# Varying a nanobody against a bacterial conjugal transfer protein

The target was a bacterial conjugal transfer protein: MKNDIDISALHTTPLGLDRIRRNLQLPGSADVVALCRGIVCDSTALIERKGKNWYITARQIKITVNAGSHTIITAKKSE

The starting nanobody, numbered sequentially along its chain: QWQLVESGGGLVQAGGSLRLSCTASGFGDNILFMGWYRQTAGNEREWVAFIFRGGSTIYADSVKGRFTISRDNAKNTVYLQMNSLKPEDTAVYYCATYVVITVDSEFYWGQGTPVTVSS

Co-folded model of the target and the binder:
């Protein structure tokens, strides 16, 4: 577990929800924030802090989180 | 060509337990996570629990402490152990998996297995 990120504090904005759902091709019933929390917690995730953000990579998914606010800025498939 | 095969549903008295299982086939090495949703009549499907490729688990607040999701890697099977069941847990439980591939990445759903918890 990565103790520096407060999993329960992770959130995003309504526009962030729409962007992430589109980027990851998720159905409308998917809980976007819960999914991102699970990816961040997973043992296969690589987590890096760069400047003001955490960057989490798992499989072909990359998540960007503002470290101060715990806002999920975006999640998308890696190139 | 892919399949999600669910089992384990049924009728149980409040306070009882049930164990659901779901076996996935035909997805190759592309599953990121598997888990369960449930649905009552007239409502949207509600997320219950996910287990991720690396073994991490997450649960909806309504089931924490009562339900446990686990995986048998040898059988590509996930289980949902449901303890201390309440009438409010009555629903059709759907196995779900999220598959990440270049073109057709999305959720895949089983046919559902009904669970009834009588008071």
């Amino acid at each position: 577990m990565k103790n520096d990120i407060d999993i329960s504090a992770l959130h995003t904005t309504p526009l962030g929800l729409d962007r992430i759902r589109r980027n990851l091709q998720l159905p409308g019933s998917a809980d976007v924030v819960a999914l991102c929390r699970g990816i961040v917690c997973d043992s296969t995730a690589l987590i890096e802090r760069k400047g003001k953000n955490w960057y989490i990579t798992a499989r072909q998914i990359k998540i960007t989180v503002n470290a101060g606010s715990h806002t999920i800025i975006t999640a998308k498939k890696s190139e | 060509q892919w399949q999600l095969v669910e089992s384990g549903g049924g009728l149980v008295q409040a306070g009882g337990s049930l164990r659901l299982s779901c076996t996935a086939s035909g997805f190759g090495d592309n599953i990121l996570f598997m888990g369960w949703y449930r649905q009552t009549a007239g409502n949207e499907r509600e997320w219950v629990a996910f287990i991720f490729r690396g073994g991490s688990t997450i649960y909806a607040d309504s089931v924490k402490g009562r339900f446990t999701i686990s995986r048998d890697n040898a059988k590509n099977t996930v289980y949902l152990q449901m303890n201390s069941l309440k009438p409010e847990d009555t629903a059709v439980y759907y196995c779900a998996t999220y598959v990440v591939i270049t073109v057709d990445s999305e959720f895949y759903w089983g046919q559902g297995t009904p669970v009834t918890v009588s008071s």

Every structure and outcome described here was computed, and no binding was measured.

## Serine 56 to asparagine and serine 105 to proline

The first variant changed two binder serines. Ser56, in CDR2, hydrogen-bonded to the target's Cys41 and Asp42, while Ser105, in CDR3, only grazed target Leu24, Gln25 and Lys77.

The pair scored above the starting design and became the parent sequence. Asn56 hydrogen-bonded to the backbone of target Gly38 while staying against Cys41 and Asp42, and Pro105 rested on Leu24 and Lys77. Proline may have stiffened the loop, but neither change was tested alone.

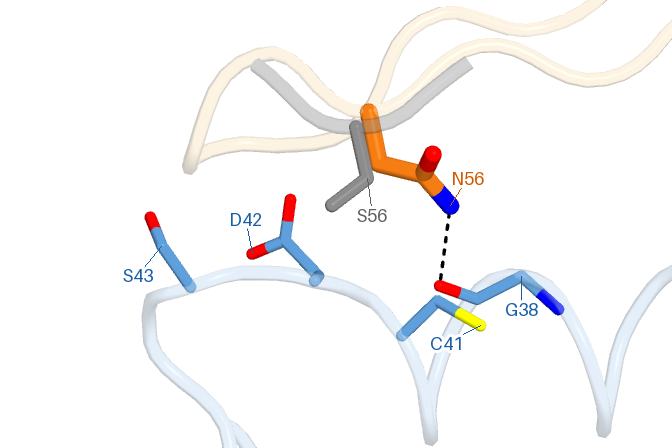
Serine 56 to asparagine, with the old side chain gray, the new one orange, and target Gly38, Cys41, Asp42 and Ser43 blue. Each close-up shows one of several predicted models, with close polar atoms joined by dashes; the text goes by what most predictions agree on, which may be fewer bonds.

## Isoleucine 101 to serine

Ile101, in the binder's CDR3, met the target through a backbone hydrogen bond to Lys77.

Serine here was expected to help, and it was carried forward. The backbone bond persisted and binder Val100 reached target Arg59, although binder Thr102 and Trp109 lost contacts. A small polar residue probably suited a position where the greasy side chain had nothing on the target to lean against.

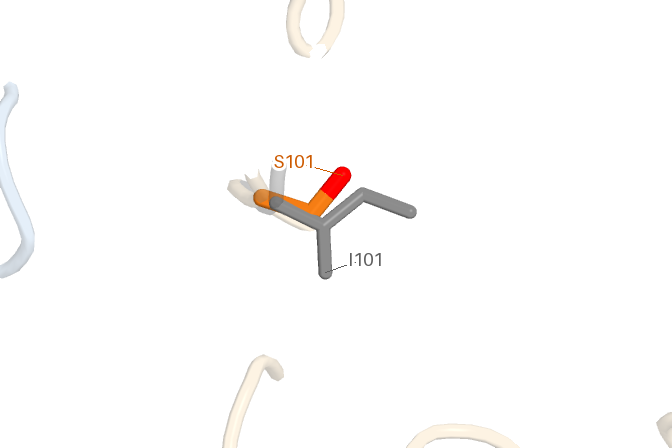
Isoleucine 101 to serine, with no target residue near enough to draw.

## Glycine 54 to valine

The backbone of Gly54, in CDR2, hydrogen-bonded to target Asp42 and Ser43. Valine added a branched side chain.

This variant scored far below the parent sequence and could not be placed reliably on the target. Glycine permits close approaches and unusual backbone angles, and this turn may have needed either.

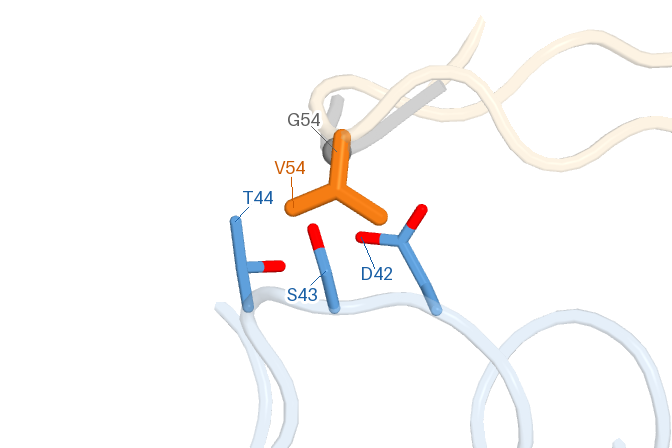
Glycine 54 to valine, overlaid on the parent pose beside target Asp42, Ser43 and Thr44.

## Phenylalanine 33 to isoleucine

In CDR1, the ring of Phe33 lay against target Leu35.

Replacing it with isoleucine was expected to hurt badly. Ile33 still touched Leu35, so the contacts did not explain the drop. Perhaps the broad ring filled this space better or supported neighboring binder loops.

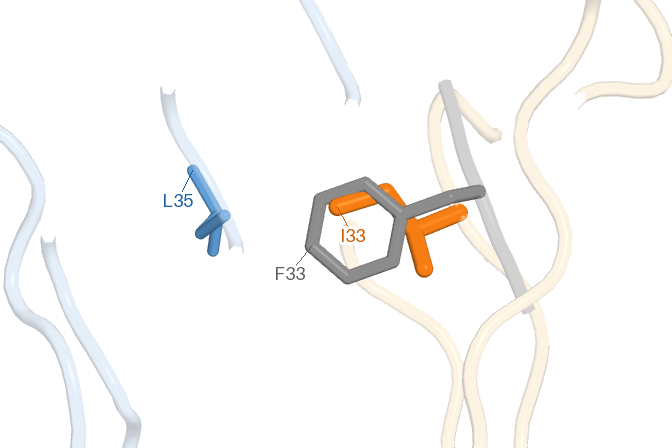
Phenylalanine 33 to isoleucine, next to target Leu35.

## Proline 105 to tyrosine

Binder Pro105, which sat against target Leu24 and Lys77, gave way to a large aromatic residue.

The result fell far below the parent sequence. Tyr105 kept the Lys77 contact and hydrogen-bonded to the backbone of target Gln60, but left Leu24, and binder Asp29 and Asn30 lost their bonds to target Arg59. Having outdone tyrosine, proline may have been valuable for its compact, rigid shape.

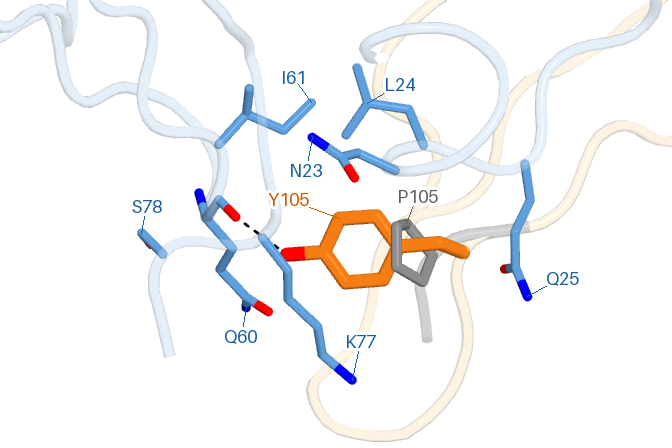
Proline 105 to tyrosine, among target residues including Leu24, Gln60 and Lys77.

## Asparagine 30 to tryptophan and phenylalanine 52 to serine

Asn30, in CDR1, hydrogen-bonded to target Arg59. Phe52, in CDR2, covered target Leu35, Gly38, Ile39 and Asp42.

Together the changes were expected to hurt greatly, and no dependable binding arrangement emerged. Stripping a ring from the target helix was a plausible cause, though the bulky tryptophan could also have interfered.

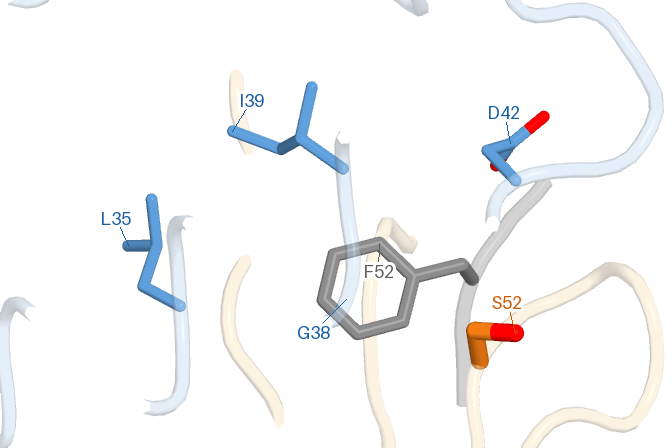
Phenylalanine 52 to serine, with target Leu35, Gly38, Ile39 and Asp42.

## Phenylalanine 52 to tyrosine and valine 100 to tryptophan

This variant added a hydroxyl to binder Phe52, on the target helix, and enlarged CDR3's Val100, which nestled among target Arg59, Ile61 and Lys77.

It scored far below the parent sequence, with its position on the target uncertain. Either enlargement might have crowded a close-fitting site.

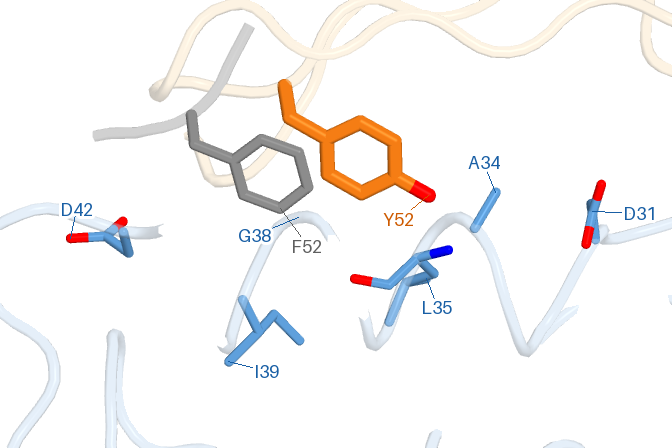
Phenylalanine 52 to tyrosine, near target residues including Leu35, Gly38, Ile39 and Asp42.

## Aspartate 29 to isoleucine and leucine 32 to aspartate

Within CDR1, Asp29 made a backbone hydrogen bond to target Arg59, and Leu32 leaned on target Ile39 and Ala58.

Moving the charge in this way was expected to do considerable harm. The prediction gave no trustworthy complex. Burying aspartate beside nonpolar residues can be costly, but the loss of Asp29 could equally have been responsible.

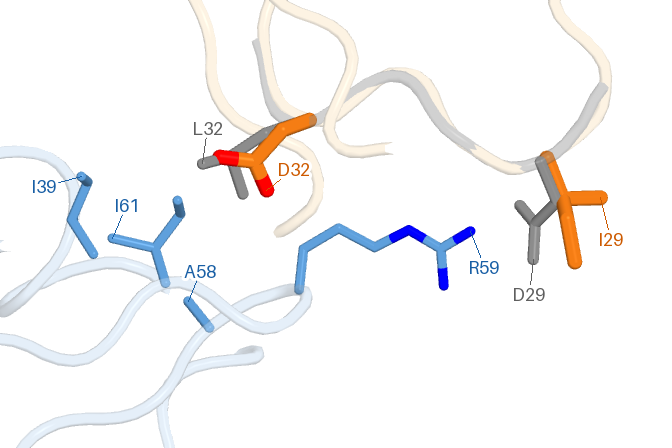
Aspartate 29 to isoleucine and leucine 32 to aspartate, overlaid on the parent pose with target Ile39, Ala58, Arg59 and Ile61.

## Phenylalanine 33 to leucine and tyrosine 98 to phenylalanine

Binder Phe33 touched target Leu35, while Tyr98, in CDR3, lay on target Leu26 and hydrogen-bonded to the backbone of Leu24.

These two conservative changes scored far below the parent sequence and left no credible placement. The result echoed the earlier loss of the ring at position 33, although it could not exclude a role for the missing hydroxyl.

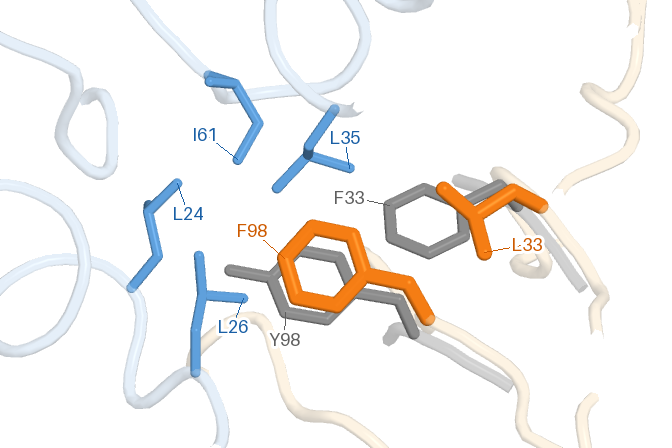
Phenylalanine 33 to leucine and tyrosine 98 to phenylalanine, with target Leu24, Leu26, Leu35 and Ile61.

## Glycine 54 to histidine

Histidine replaced binder Gly54, whose backbone bonded to target Asp42 and Ser43.

The change was expected to hurt, though less than valine. His54 lay against target Gly38, Cys41 and Asp42 and hydrogen-bonded to the Gly38 backbone, but glycine's bonds were gone. Binder Trp47 shifted from target Ala34 to Ser29 and Ala30, and CDR1 lost its bonds to Arg59. Accommodating a side chain had apparently displaced the nanobody.

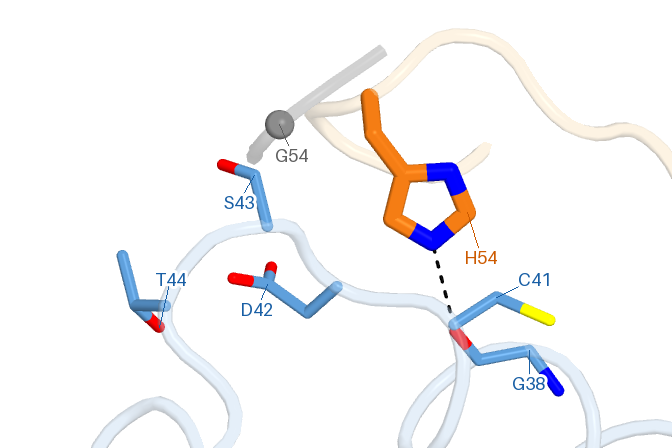
Glycine 54 to histidine, with target Gly38, Cys41, Asp42, Ser43 and Thr44.

## Phenylalanine 107 to aspartate

Phe107, late in CDR3, rested on target Pro27.

With aspartate there, the design scored far below the parent sequence, and its docking became unreliable. Aromatic rings stack well against proline, and a small charged group probably could not provide that surface.

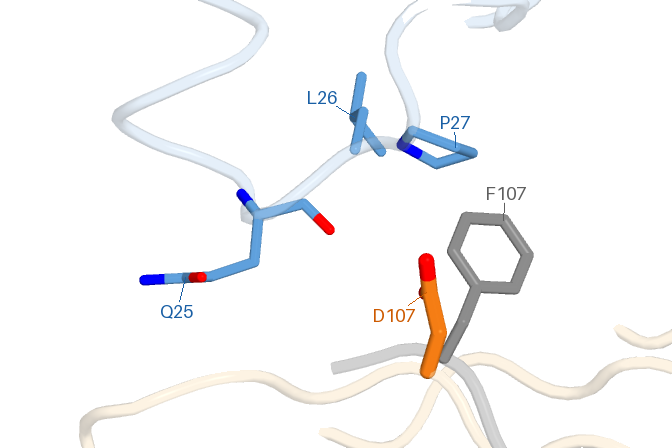
Phenylalanine 107 to aspartate, overlaid on the parent pose near target Gln25, Leu26 and Pro27.

## Valine 103 to glycine and glutamate 106 to arginine

In CDR3, Val103 only brushed target Lys77, and Glu106 had no consistent partner on the target.

This variant scored above the parent sequence, and both changes were kept. Gly103 and its neighbor Thr102 gained backbone hydrogen bonds to Lys77, while Arg106 made no lasting contact. Glycine may have let the loop settle closer, but an indirect benefit from the charge reversal remained possible.

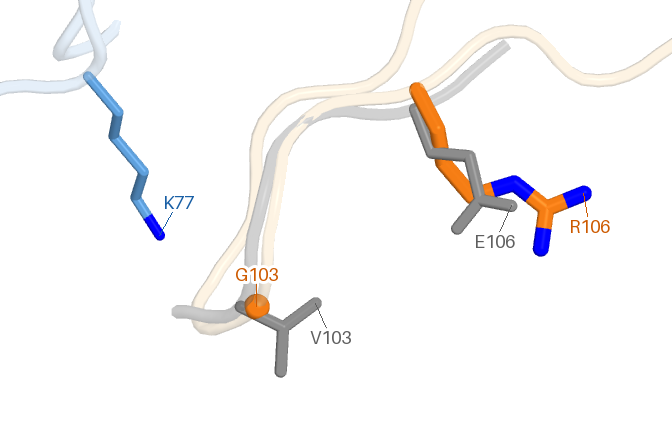
Valine 103 to glycine and glutamate 106 to arginine, with target Lys77.

## Tyrosine 98 to leucine

Binder Tyr98, which contacted target Leu26 and bonded to the Leu24 backbone, was now changed alone.

Leucine was expected to hurt. It still reached Leu26, but the hydrogen bond vanished and binder Asp104 let go of target Gln25. The cost could have come from losing the ring, the hydroxyl or both.

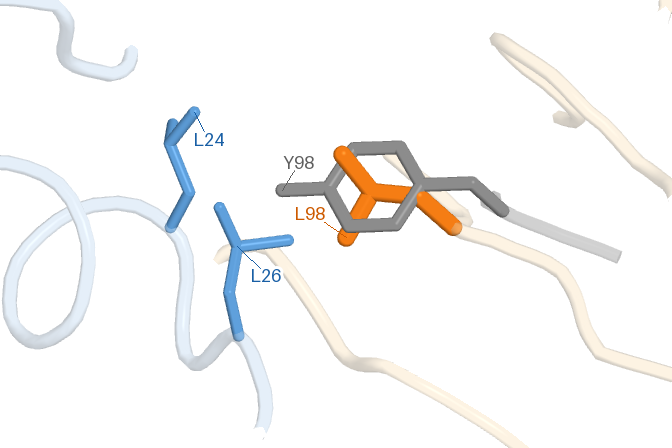
Tyrosine 98 to leucine, beside target Leu24 and Leu26.

## Valine 100 to serine

Binder Val100 filled a space between target Arg59, Ile61 and Lys77.

The smaller, polar serine scored far below it. Of those partners only Arg59 remained, and in CDR1, Asn30 and Leu32 lost their target contacts. Valine's methyl groups probably anchored the loop against Ile61 and the hydrocarbon stems of the charged residues.

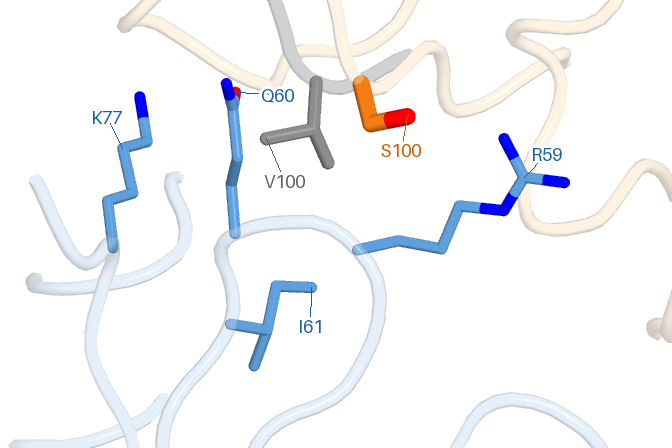
Valine 100 to serine, with target Arg59, Gln60, Ile61 and Lys77.

## Arginine 53 to serine and valine 100 to threonine

Arg53, in CDR2, lay against target Thr44 and Arg59, bringing two positive charges close. Binder Val100, beside target Arg59, Ile61 and Lys77, received a polar replacement of similar shape.

The combination came in below the parent sequence. Ser53 hardly reached the target, while Thr100 touched Ile61 and hydrogen-bonded to the Arg59 backbone. Threonine's branch may explain why the drop was milder than with serine at 100, although the change at 53 clouded that comparison.

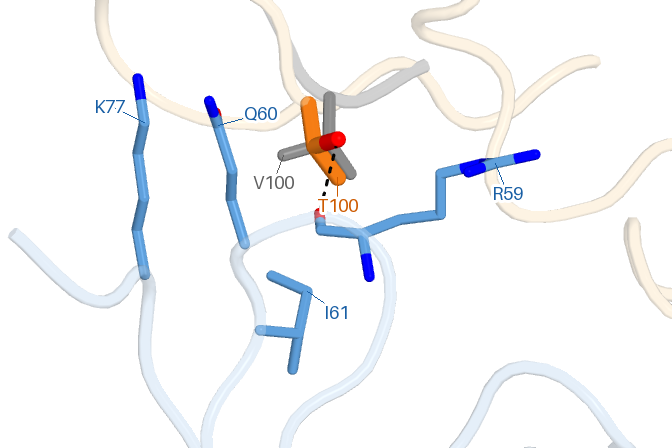
Valine 100 to threonine, with target Arg59, Gln60, Ile61 and Lys77.

## Isoleucine 58 to leucine

The binder's Ile58, in CDR2, sat on Ala34 and Leu35 of the target helix.

Its isomer leucine was expected to hurt. Leu58 touched target Gly38 instead, about a helical turn away. Branching close to the backbone may have aimed isoleucine at the more suitable nonpolar patch.

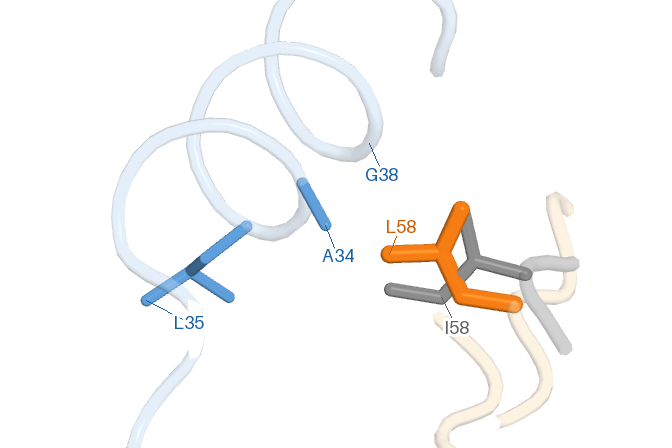
Isoleucine 58 to leucine, near target Ala34, Leu35 and Gly38.

## Valine 100 to leucine and aspartate 104 to glycine

Both changes lay in CDR3, where Val100 met target Arg59, Ile61 and Lys77, and Asp104 hydrogen-bonded to target Gln25.

The variant scored far below the parent sequence. Leu100 touched Arg59 and Gln60 but missed Ile61 and Lys77, while Gly104 no longer held Gln25. Contacts from binder Asn30, Leu32 and Phe52 were also lost. A poorly fitting leucine, a looser loop or both could have been responsible.

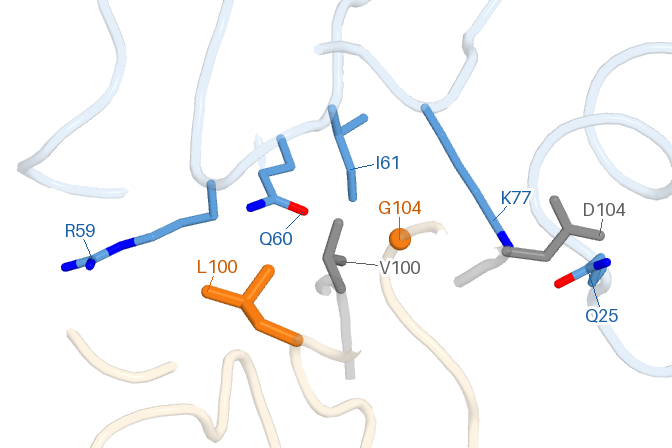
Valine 100 to leucine and aspartate 104 to glycine, with target Gln25, Arg59, Gln60, Ile61 and Lys77.

## Leucine 32 to aspartate and tyrosine 98 to phenylalanine

Two earlier changes were newly paired. Binder Leu32 had rested on target Ile39 and Ala58, and binder Tyr98 had engaged target Leu26 and the Leu24 backbone.

The variant scored about level with the parent sequence, which was retained. Asp32 formed a salt bridge with target Arg59 and touched Ile61, while Phe98 lay against Leu24 and Leu26. New contacts seemingly offset lost ones. This suggested that the earlier pairs had suffered more from their changes at positions 29 and 33, though the parent sequence had since changed.

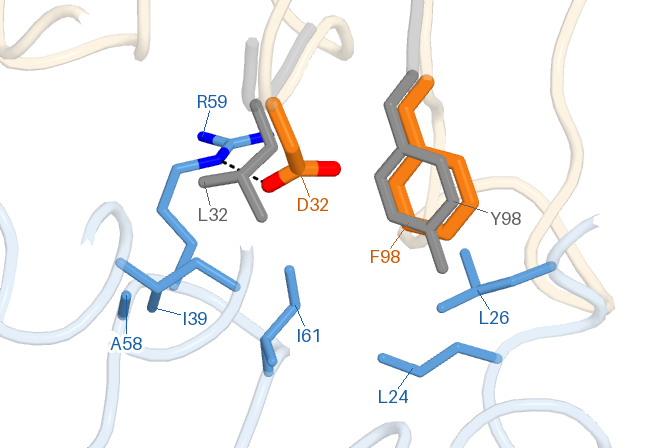
Leucine 32 to aspartate and tyrosine 98 to phenylalanine, with target Leu24, Leu26, Ile39, Ala58, Arg59 and Ile61.

## Glycine 54 to alanine and isoleucine 58 to tyrosine

Two CDR2 residues grew larger: Gly54, bonded to target Asp42 and Ser43, and Ile58, seated on target Ala34 and Leu35.

The pair was expected to hurt severely, and no convincing complex was predicted. Both positions had resisted other replacements, so either change might have spoiled the fit.

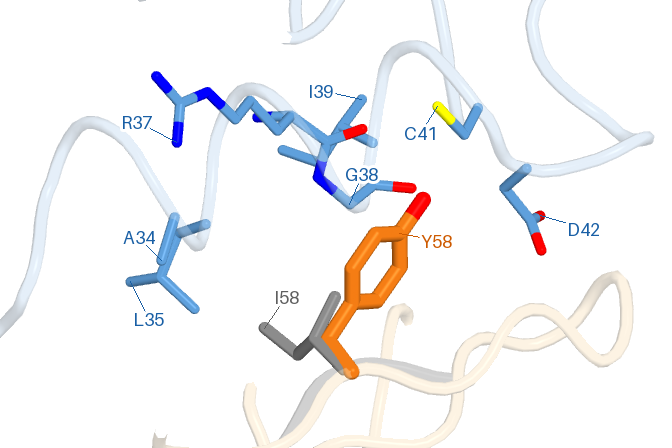
Isoleucine 58 to tyrosine, overlaid on the parent pose near target residues including Ala34, Leu35 and Gly38.

## The resulting design and what the predictions favored

The best design carried serine 56 to asparagine, isoleucine 101 to serine, valine 103 to glycine, serine 105 to proline and glutamate 106 to arginine. It scored far above the start, with a confidently predicted interface.

Its sequence: QWQLVESGGGLVQAGGSLRLSCTASGFGDNILFMGWYRQTAGNEREWVAFIFRGGNTIYADSVKGRFTISRDNAKNTVYLQMNSLKPEDTAVYYCATYVVSTGDPRFYWGQGTPVTVSS

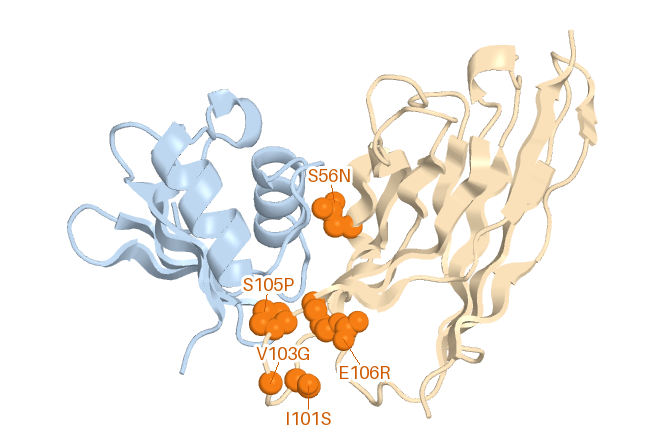
The whole final complex, with the target pale blue, the binder pale orange and side chains that differ from the start as orange spheres.

Along the target helix from Ala34 to Ile39, the predictions favored closely fitted nonpolar binder residues: an aromatic ring at 33, isoleucine at 58 and probably phenylalanine at 52, which was changed only in pairs. Beside these, glycine at 54 let the binder backbone bond to target Asp42 and Ser43.

In CDR3, they favored valine at 100 against target Ile61, and aromatic rings at 98 and 107 over target Leu26 and Pro27. The hydroxyl at 98 appeared dispensable in at least one setting. The best loop reached target Lys77 through its backbone, with small residues at 101 and 103, and had proline at 105.

The changes to avoid, on this computed evidence, were adding a side chain at 54, removing the rings at 33, 98 or 107, and making position 100 polar or, less certainly, larger. A new hydrogen bond was a poor guide by itself, since several variants gained one while disturbing the surrounding fit.